The target was a lasso peptide biosynthesis PqqD family chaperone from Rhodococcus.

Target sequence: MNLRNSVSMTRTDYGAVLLDQKNGSYFQVNEIGADMITALLDTNDPDRAVRALHDRYDAPLDDLRTDLLSYLQQLAQSGLIDDDLR

Starting antibody Fv (heavy-chain residues prefixed H:, light-chain residues L:, target residues unprefixed, each chain numbered sequentially): VH: QVQLVQSGAEVKKPGASVKVSCKASGYTSINDEINWVRQAPGQGLEWMGWINPYSGRTNYAQKVQGRVTMTADTSTSTAYMDLRSLRSDDTAVYYCARDDNSGLFSVFRGLDVWGQGTTVTVSS VL: DIVMTQTPLSLSVTPGQPASISCKSSQSLQYIPDINILYWYLQKPGQPPQLLIYEASNRASGVPDRFSGSGSGTDFTLKISRVEAEDVGIYYCMQGLKRLGTFGQGTKVEIK

Computed backbone of the complex, before any changes:
């Protein structure tokens, strides 16, 4: 998973802000969403990302995977990521 | 669809501790935060703090810092607020409330689901 | 600490007339452009509080459109365009900056 070239991410007290510089839109993501995006960018592997999140969150791996996949879909629907992730 | 159900009323003496429970029913998200808010008789609302049940991260109001511990048990979907060294001015109704951050872009939405409240009376 | 100051503290309104409540913070509540971390709650008699407005101006689900929030920075206003009997209660503003919360002291709204 990659952010589109026009999109930048900045961590904040509440999670992160994604700025789409092409149209000036920004998106506030929650803290766990910011952690999931960071883990996916670092690993480019949903299974590794889920395991990294499991070190920080007391939730079953399957629940973390479900949330991660849902968040990837929301990022894609908002035009923030490339579609090359599996 | 989410409901928060709190433990029953408590009567305590000064110097004791109280632990109020807040059980969530219905769907909850790993992004949700449980906040605690109290209201002394005839007074306004006072925010006490929040916990993320899944990360264990907390943040407390300075007025209660050092006397409060907020915890959660994810296996029972229950959050707890433990207030120690009780004083008569801790007499209040204690509410738990959920900050719904379930959507990726759902931030700053506020406390949309509240428990029924737990009356804690501190008297000698 | 951020101090939240509401005016008036009490308001008596004829049904069908507008009402306006001011909330001022000791610091700017602007988090990023166009986002102020300011909420409005209503506590009806004998009930827990309920959320009316988030991000200063967005109505929560199920809140009638006669409620509107406005303002930015340090000055915020809740307006009720036509007060109804069910709107009786205590209105609180709340700030959420830096993951901390602070309520205003409340504004009691009564019908008369």
């Amino acid at each position: 998973m990659n952010l589109r070239n026009s999109v930048s991410m900045t961590r904040t007290d509440y999670g992160a802000v994604l700025l789409d510089q092409k149209n000036g839109s920004y998106f506030q993501v929650n803290e766990i969403g910011a952690d999931m995006i960071t883990a996916l960018l670092d690993t480019n592997d949903p299974d590794r990302a889920v395991r990294a999140l499991h070190d920080r969150y007391d939730a079953p791996l399957d629940d973390l995977r479900t949330d991660l996949l849902s968040y990837l879909q929301q990022l894609a629907q908002s035009g923030l990521i490339d579609d090359d992730l599996r | 669809q989410v409901q928060l159900v709190q433990s029953g009323a408590e009567v305590k003496k000064p110097g004791a501790s109280v632990k109020v429970s807040c059980k969530a029913s219905g769907y909850t998200s790993i992004n949700d935060e449980i906040n605690w808010v109290r209201q002394a008789p005839g007074q306004g609302l006072e925010w006490m703090g929040w916990i993320n049940p899944y990360s264990g991260r907390t943040n407390y109001a300075q007025k209660v810092q050092g006397r409060v511990t907020m915890t959660a048990d994810t296996s029972t979907s229950t959050a707890y607020m433990d207030l120690r060294s009780l004083r008569s001015d801790d007499t209040a109704v204690y509410y738990c409330a959920r900050d719904d951050n379930s959507g990726l872009f759902s931030v700053f939405r506020g406390l949309d689901v509240w428990g029924q409240g737990t009356t804690v009376t501190v008297s000698s | 600490d951020i101090v939240m100051t509401q005016t008036p503290l009490s308001l008596s309104v004829t049904p069908g007339q507008p009402a306006s409540i001011s909330c001022k913070s000791s610091q700017s509540l602007q988090y990023i452009p166009d986002i102020n971390i300011l909420y409005w709650y209503l506590q009806k008699p004998g009930q827990p509080p309920q959320l009316l407005i988030y991000e200063a101006s967005n109505r929560a689900s199920g809140v009638p459109d006669r409620f509107s929030g406005s303002g930015s920075g340090t000055d915020f206003t809740l307006k009720i365009s036509r007060v109804e009997a069910e709107d009786v209660g205590i209105y609180y503003c709340m700030q959420g900056l830096k993951r901390l919360g602070t309520f205003g002291q409340g504004t009691k709204v009564e019908i008369k």

Every structure and binding effect described here was predicted by computation, and none was measured.

The first variant changed H:leucine 104 to tyrosine, in CDR-H3, and scored level with the starting sequence. The leucine had rested against Val29, Gly33, Tyr71, Gln74 and Leu75. Tyrosine kept the backbone hydrogen bond with Asn30 but reached toward Ile32 and Met36 and hydrogen-bonded to Asp67, while neighboring H:Phe105 took up the contact with Leu75. Gains and losses apparently balanced, and leucine stayed.

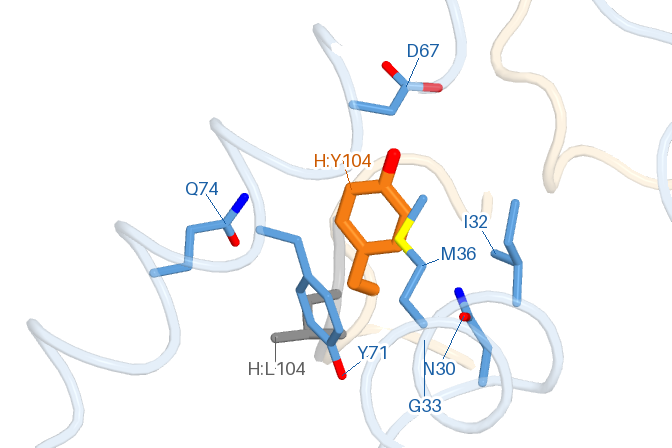
H:leucine 104 to tyrosine near Asn30, Met36, Asp67 and Tyr71, with the old side chain gray, the new one orange and target residues blue. Each close-up shows one of several predicted models, with close polar atoms joined by dashes; some don't hold up in repeat predictions, and the text doesn't count them.

Changing L:tyrosine 31 to leucine, in CDR-L1, decreased predicted affinity sharply. The tyrosine had lain against Tyr14 and Gln28 and hydrogen-bonded to Thr12 and Gln28. Leucine has neither a flat ring nor a polar group, which may explain the loss, although the variant could not be placed reliably on the target.

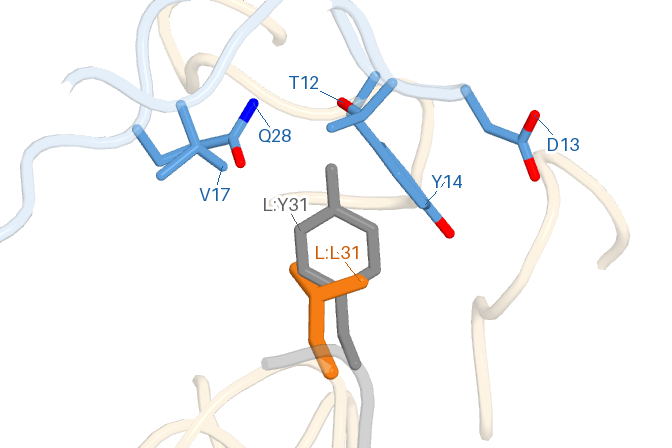
L:tyrosine 31 to leucine, overlaid on the parent pose, with Thr12, Tyr14 and Gln28.

A variant combining H:tyrosine 54 to proline with L:leucine 97 to valine ranked alongside the parent sequence and was not retained. In CDR-H2, proline touched Tyr57 instead of Ala59 and preserved the backbone hydrogen bond with Asp58, suggesting that the main chain mattered more than the ring. In CDR-L3, both leucine and valine only grazed Tyr14.

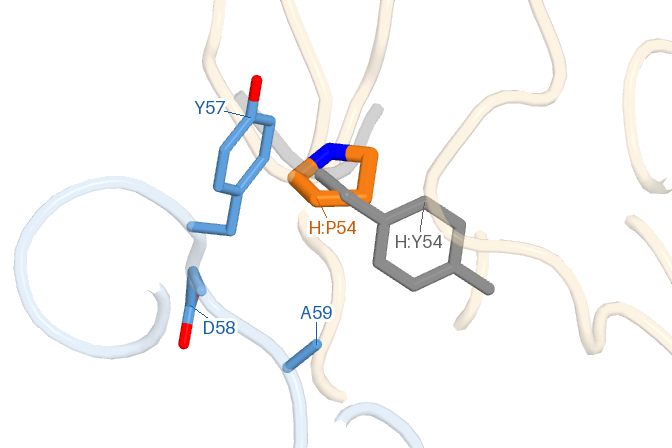
H:tyrosine 54 to proline beside Tyr57, Asp58 and Ala59.

With L:lysine 98 changed to tyrosine, predicted affinity was essentially unchanged. This CDR-L3 position hydrogen-bonded to Tyr14 through its backbone, which either residue could supply. Some heavy-chain contacts with Tyr71 and Gln74 lapsed without evident cost, and the parent sequence kept its lysine.

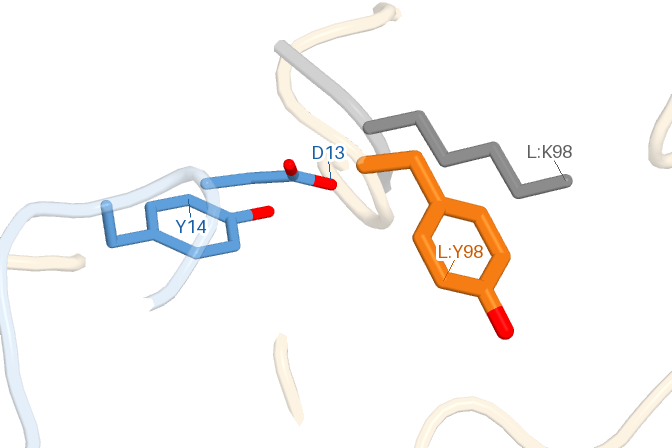
L:lysine 98 to tyrosine beside Asp13 and Tyr14.

The change of L:tyrosine 31 to tryptophan was computed to be favorable. The indole kept a hydrogen bond to Gln28 and the contact with Tyr14, and lay against Thr12 where tyrosine had hydrogen-bonded to it. A broader ring that could still donate a hydrogen bond plausibly suited this partly polar surface. This variant became the parent sequence.

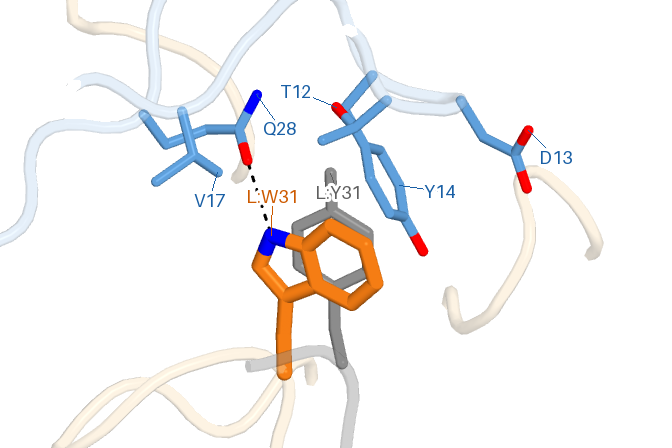
L:tyrosine 31 to tryptophan among Thr12, Tyr14 and Gln28.

Changing H:leucine 104 to valine gave a variant that scored below the parent sequence. The backbone bonds to Asn30 and Gln74 survived, but the shorter side chain no longer reached Val29, Gly33 or Leu75. It probably left this hydrophobic recess underfilled, even though H:Phe105 gained a contact with Leu75.

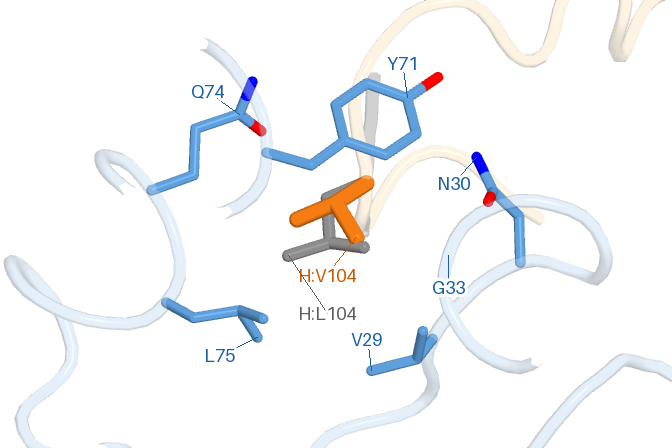
H:leucine 104 to valine with Val29, Gly33, Tyr71, Gln74 and Leu75.

Predicted affinity decreased when H:phenylalanine 108, in CDR-H3, was changed to tyrosine. The ring still met Tyr14 but lost Gln28, and the light chain gave up both the bond from L:Trp31 to Gln28 and the contact of L:Ile32 with Tyr26. The added hydroxyl seemed to unsettle a patch shared by the two chains.

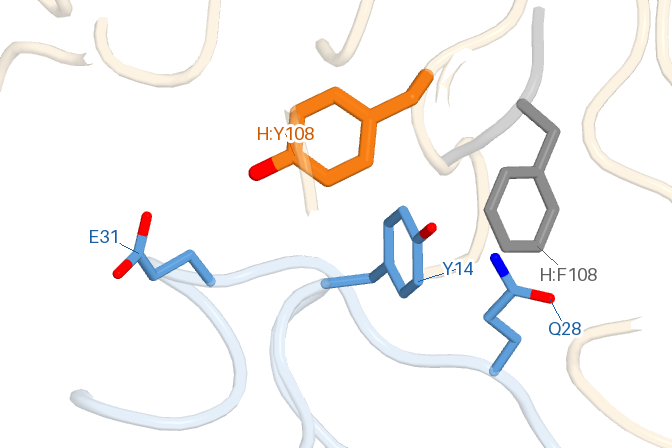
H:phenylalanine 108 to tyrosine near Tyr14, Gln28 and Glu31.

The variant changing H:arginine 57 to phenylalanine ranked far lower than the parent sequence. This CDR-H2 arginine had formed a salt bridge with Glu31, despite the nearby positive charge of Arg56. No dependable model of the complex emerged, but removing the counter-charge for an acidic surface was a likely cause.

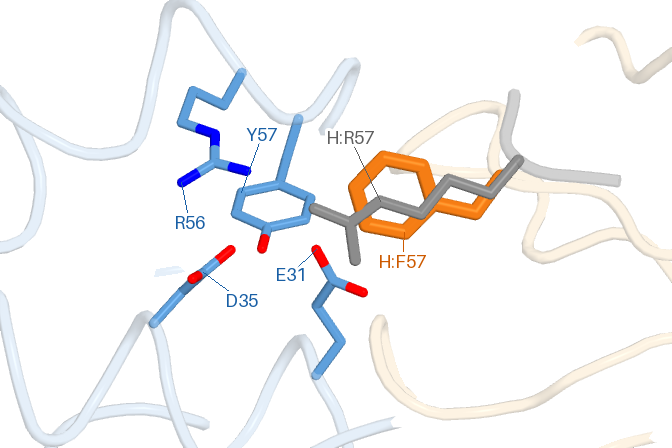
H:arginine 57 to phenylalanine with Glu31, Asp35, Arg56 and Tyr57.

Changing H:serine 102 to methionine, in CDR-H3, was computed to be strongly unfavorable. Serine had hydrogen-bonded to Tyr71 through its backbone. Methionine instead pressed against Asp67 and Tyr71, its backbone bonding to Gln74, and the antibody shifted. CDR-H1 gained bonds to Asp67 while H:Asn31 lost Asn30 and Ile32, suggesting that the original arrangement had no room for the longer side chain.

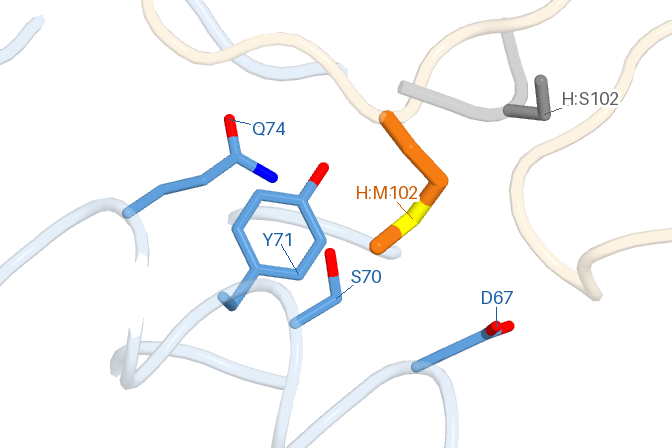
H:serine 102 to methionine beside Asp67, Tyr71 and Gln74.

A large decrease in predicted affinity followed the change of H:phenylalanine 105 to valine. The ring had spanned Phe27, Val29, Gln74, Ser78 and Leu80, whereas valine reached only Phe27. The antibody again moved, losing the backbone bond between H:Tyr54 and Asp58. The large hydrophobic ring therefore appeared to anchor the whole binding orientation.

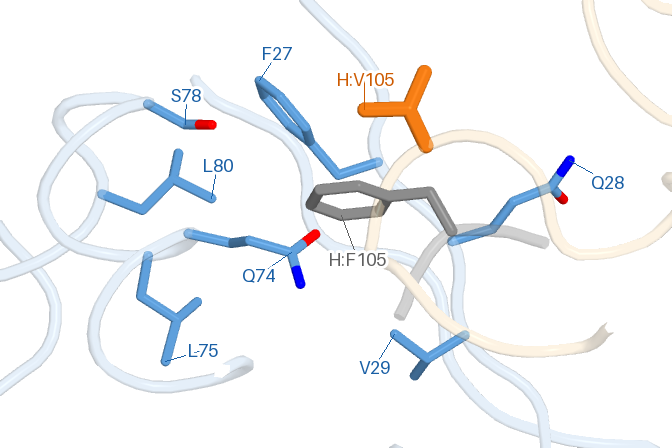
H:phenylalanine 105 to valine with Phe27, Val29, Gln74, Ser78 and Leu80.

Together, H:asparagine 31 to glycine and L:isoleucine 32 to leucine scored above the parent sequence, and both were carried forward. In CDR-H1, asparagine had touched Asn30 and Ile32 and bonded to the latter's backbone, while glycine merely brushed Ile32. In CDR-L1, leucine rested on Tyr26 as isoleucine had. These contacts did not explain the gain, and neither change could be credited alone.

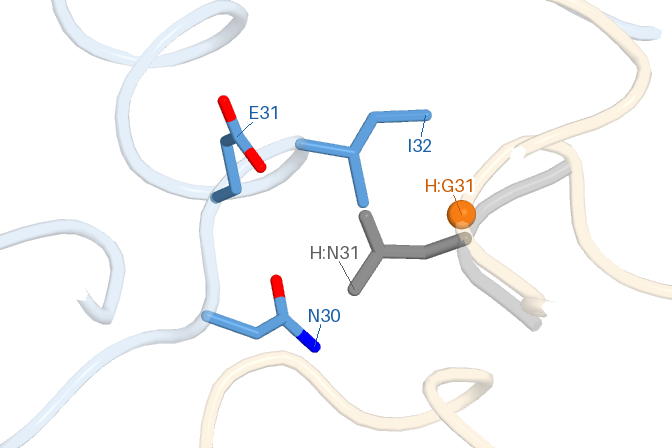
H:asparagine 31 to glycine beside Asn30, Glu31 and Ile32.

Pairing H:isoleucine 30 to tryptophan with H:phenylalanine 108 to threonine produced a variant that ranked much lower. In CDR-H1, tryptophan kept isoleucine's contacts with Ile32, Tyr57, Ala59 and Leu64 and extended to Met36 and Leu53. Threonine, however, made no lasting contact where phenylalanine had met Tyr14 and Gln28, and L:Ile37 also lost Tyr14. The missing ring was a plausible cause, but the two changes were not separated.

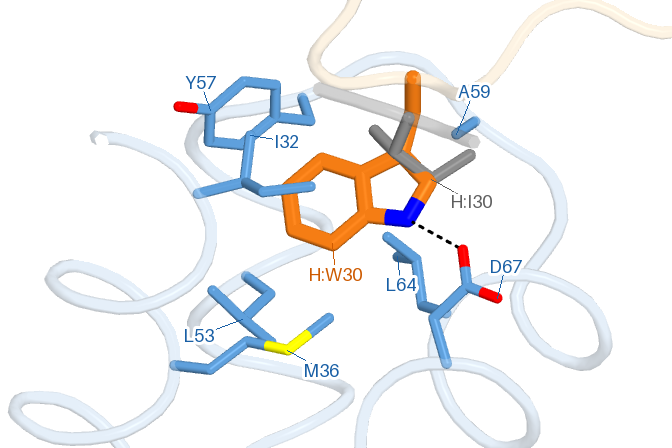
H:isoleucine 30 to tryptophan among Ile32, Met36, Leu53, Tyr57, Leu64 and Asp67.

Reverting L:tryptophan 31 to tyrosine left predicted affinity about the same. Tyrosine lay against Gln28 rather than Thr12, but both rings met Tyr14 and hydrogen-bonded to Gln28. Tryptophan was kept, although its earlier advantage was not evident in this background. The shared feature, an aromatic ring bearing a hydrogen-bond donor, seemed to matter most.

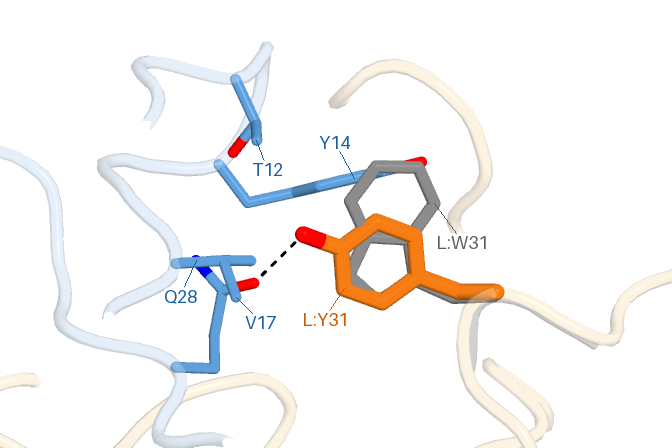
L:tryptophan 31 to tyrosine with Thr12, Tyr14 and Gln28.

When H:leucine 104 was changed to arginine, the variant scored far below the parent sequence. Arginine only skimmed Gln28, Val29, Tyr71 and Gln74, and the backbone bonds to Asn30 from this position and from H:Asn101 disappeared. Since the bulky tyrosine had been tolerated, placing a charge at a largely nonpolar site was a likelier problem than size alone.

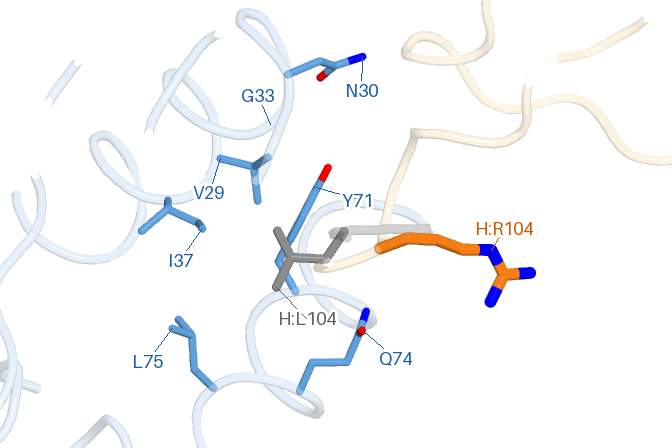
H:leucine 104 to arginine with Val29, Asn30, Gly33, Tyr71 and Leu75.

Changing H:isoleucine 30 to tyrosine increased predicted affinity, and the change was kept. Tyrosine gave up Ile32, Tyr57, Leu64 and a backbone bond to Asp67, but retained Ala59 and both touched and hydrogen-bonded to Asp63. Nearby, H:Arg57 gained a hydrogen bond to Tyr57, and framework residue H:Thr74 settled against Asp58. A better polar match along this acidic edge may have outweighed the lost hydrophobic contacts.

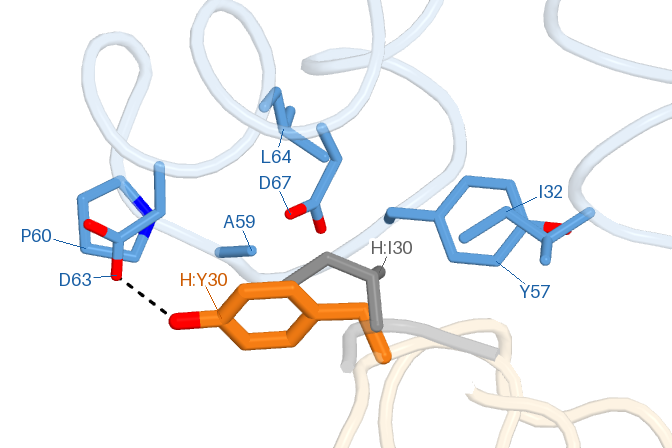
H:isoleucine 30 to tyrosine near Ile32, Ala59, Asp63, Leu64 and Asp67.

This last variant was the best overall and ranked far higher than the starting sequence, with a confidently modelled interface. It differed from the start at H:Tyr30, H:Gly31, L:Trp31 and L:Leu32.

Final sequence: VH: QVQLVQSGAEVKKPGASVKVSCKASGYTSYGDEINWVRQAPGQGLEWMGWINPYSGRTNYAQKVQGRVTMTADTSTSTAYMDLRSLRSDDTAVYYCARDDNSGLFSVFRGLDVWGQGTTVTVSS VL: DIVMTQTPLSLSVTPGQPASISCKSSQSLQWLPDINILYWYLQKPGQPPQLLIYEASNRASGVPDRFSGSGSGTDFTLKISRVEAEDVGIYYCMQGLKRLGTFGQGTKVEIK

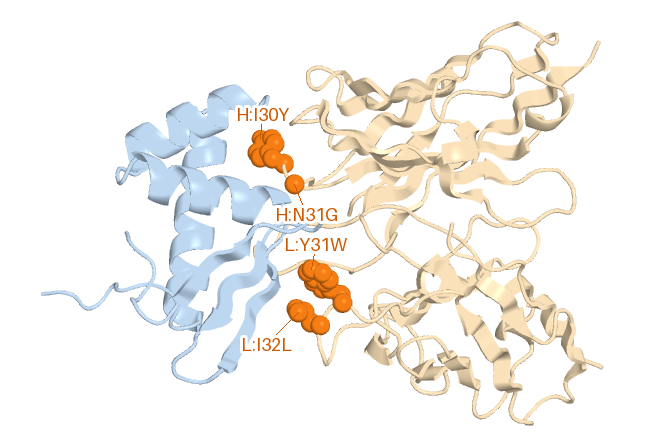
The final complex, with the target pale blue, the antibody pale orange and side chains differing from the start as orange spheres.

The predictions favored a binder centered on CDR-H3, with its backbone hydrogen-bonded to Asn30. That loop did best with a small residue at H:102, an uncharged side chain larger than valine at H:104 beside Gly33 and Tyr71, and phenylalanine at H:105 against Phe27 and Val29. The patch around Tyr14 and Gln28 favored phenylalanine at H:108 and tryptophan or tyrosine at L:31. The acidic side favored arginine at H:57, paired with Glu31 and Asp35 in the final model, and tyrosine at H:30 facing Asp63. H:Gly31 and L:Leu32 were supported only as a pair, while H:54, L:97 and L:98 tolerated the substitutions tried.

The predictions argued against shortening H:104 or H:105, placing a positive charge at H:104, lengthening H:102, adding a hydroxyl at H:108, or removing the ring at L:31 or the charge at H:57.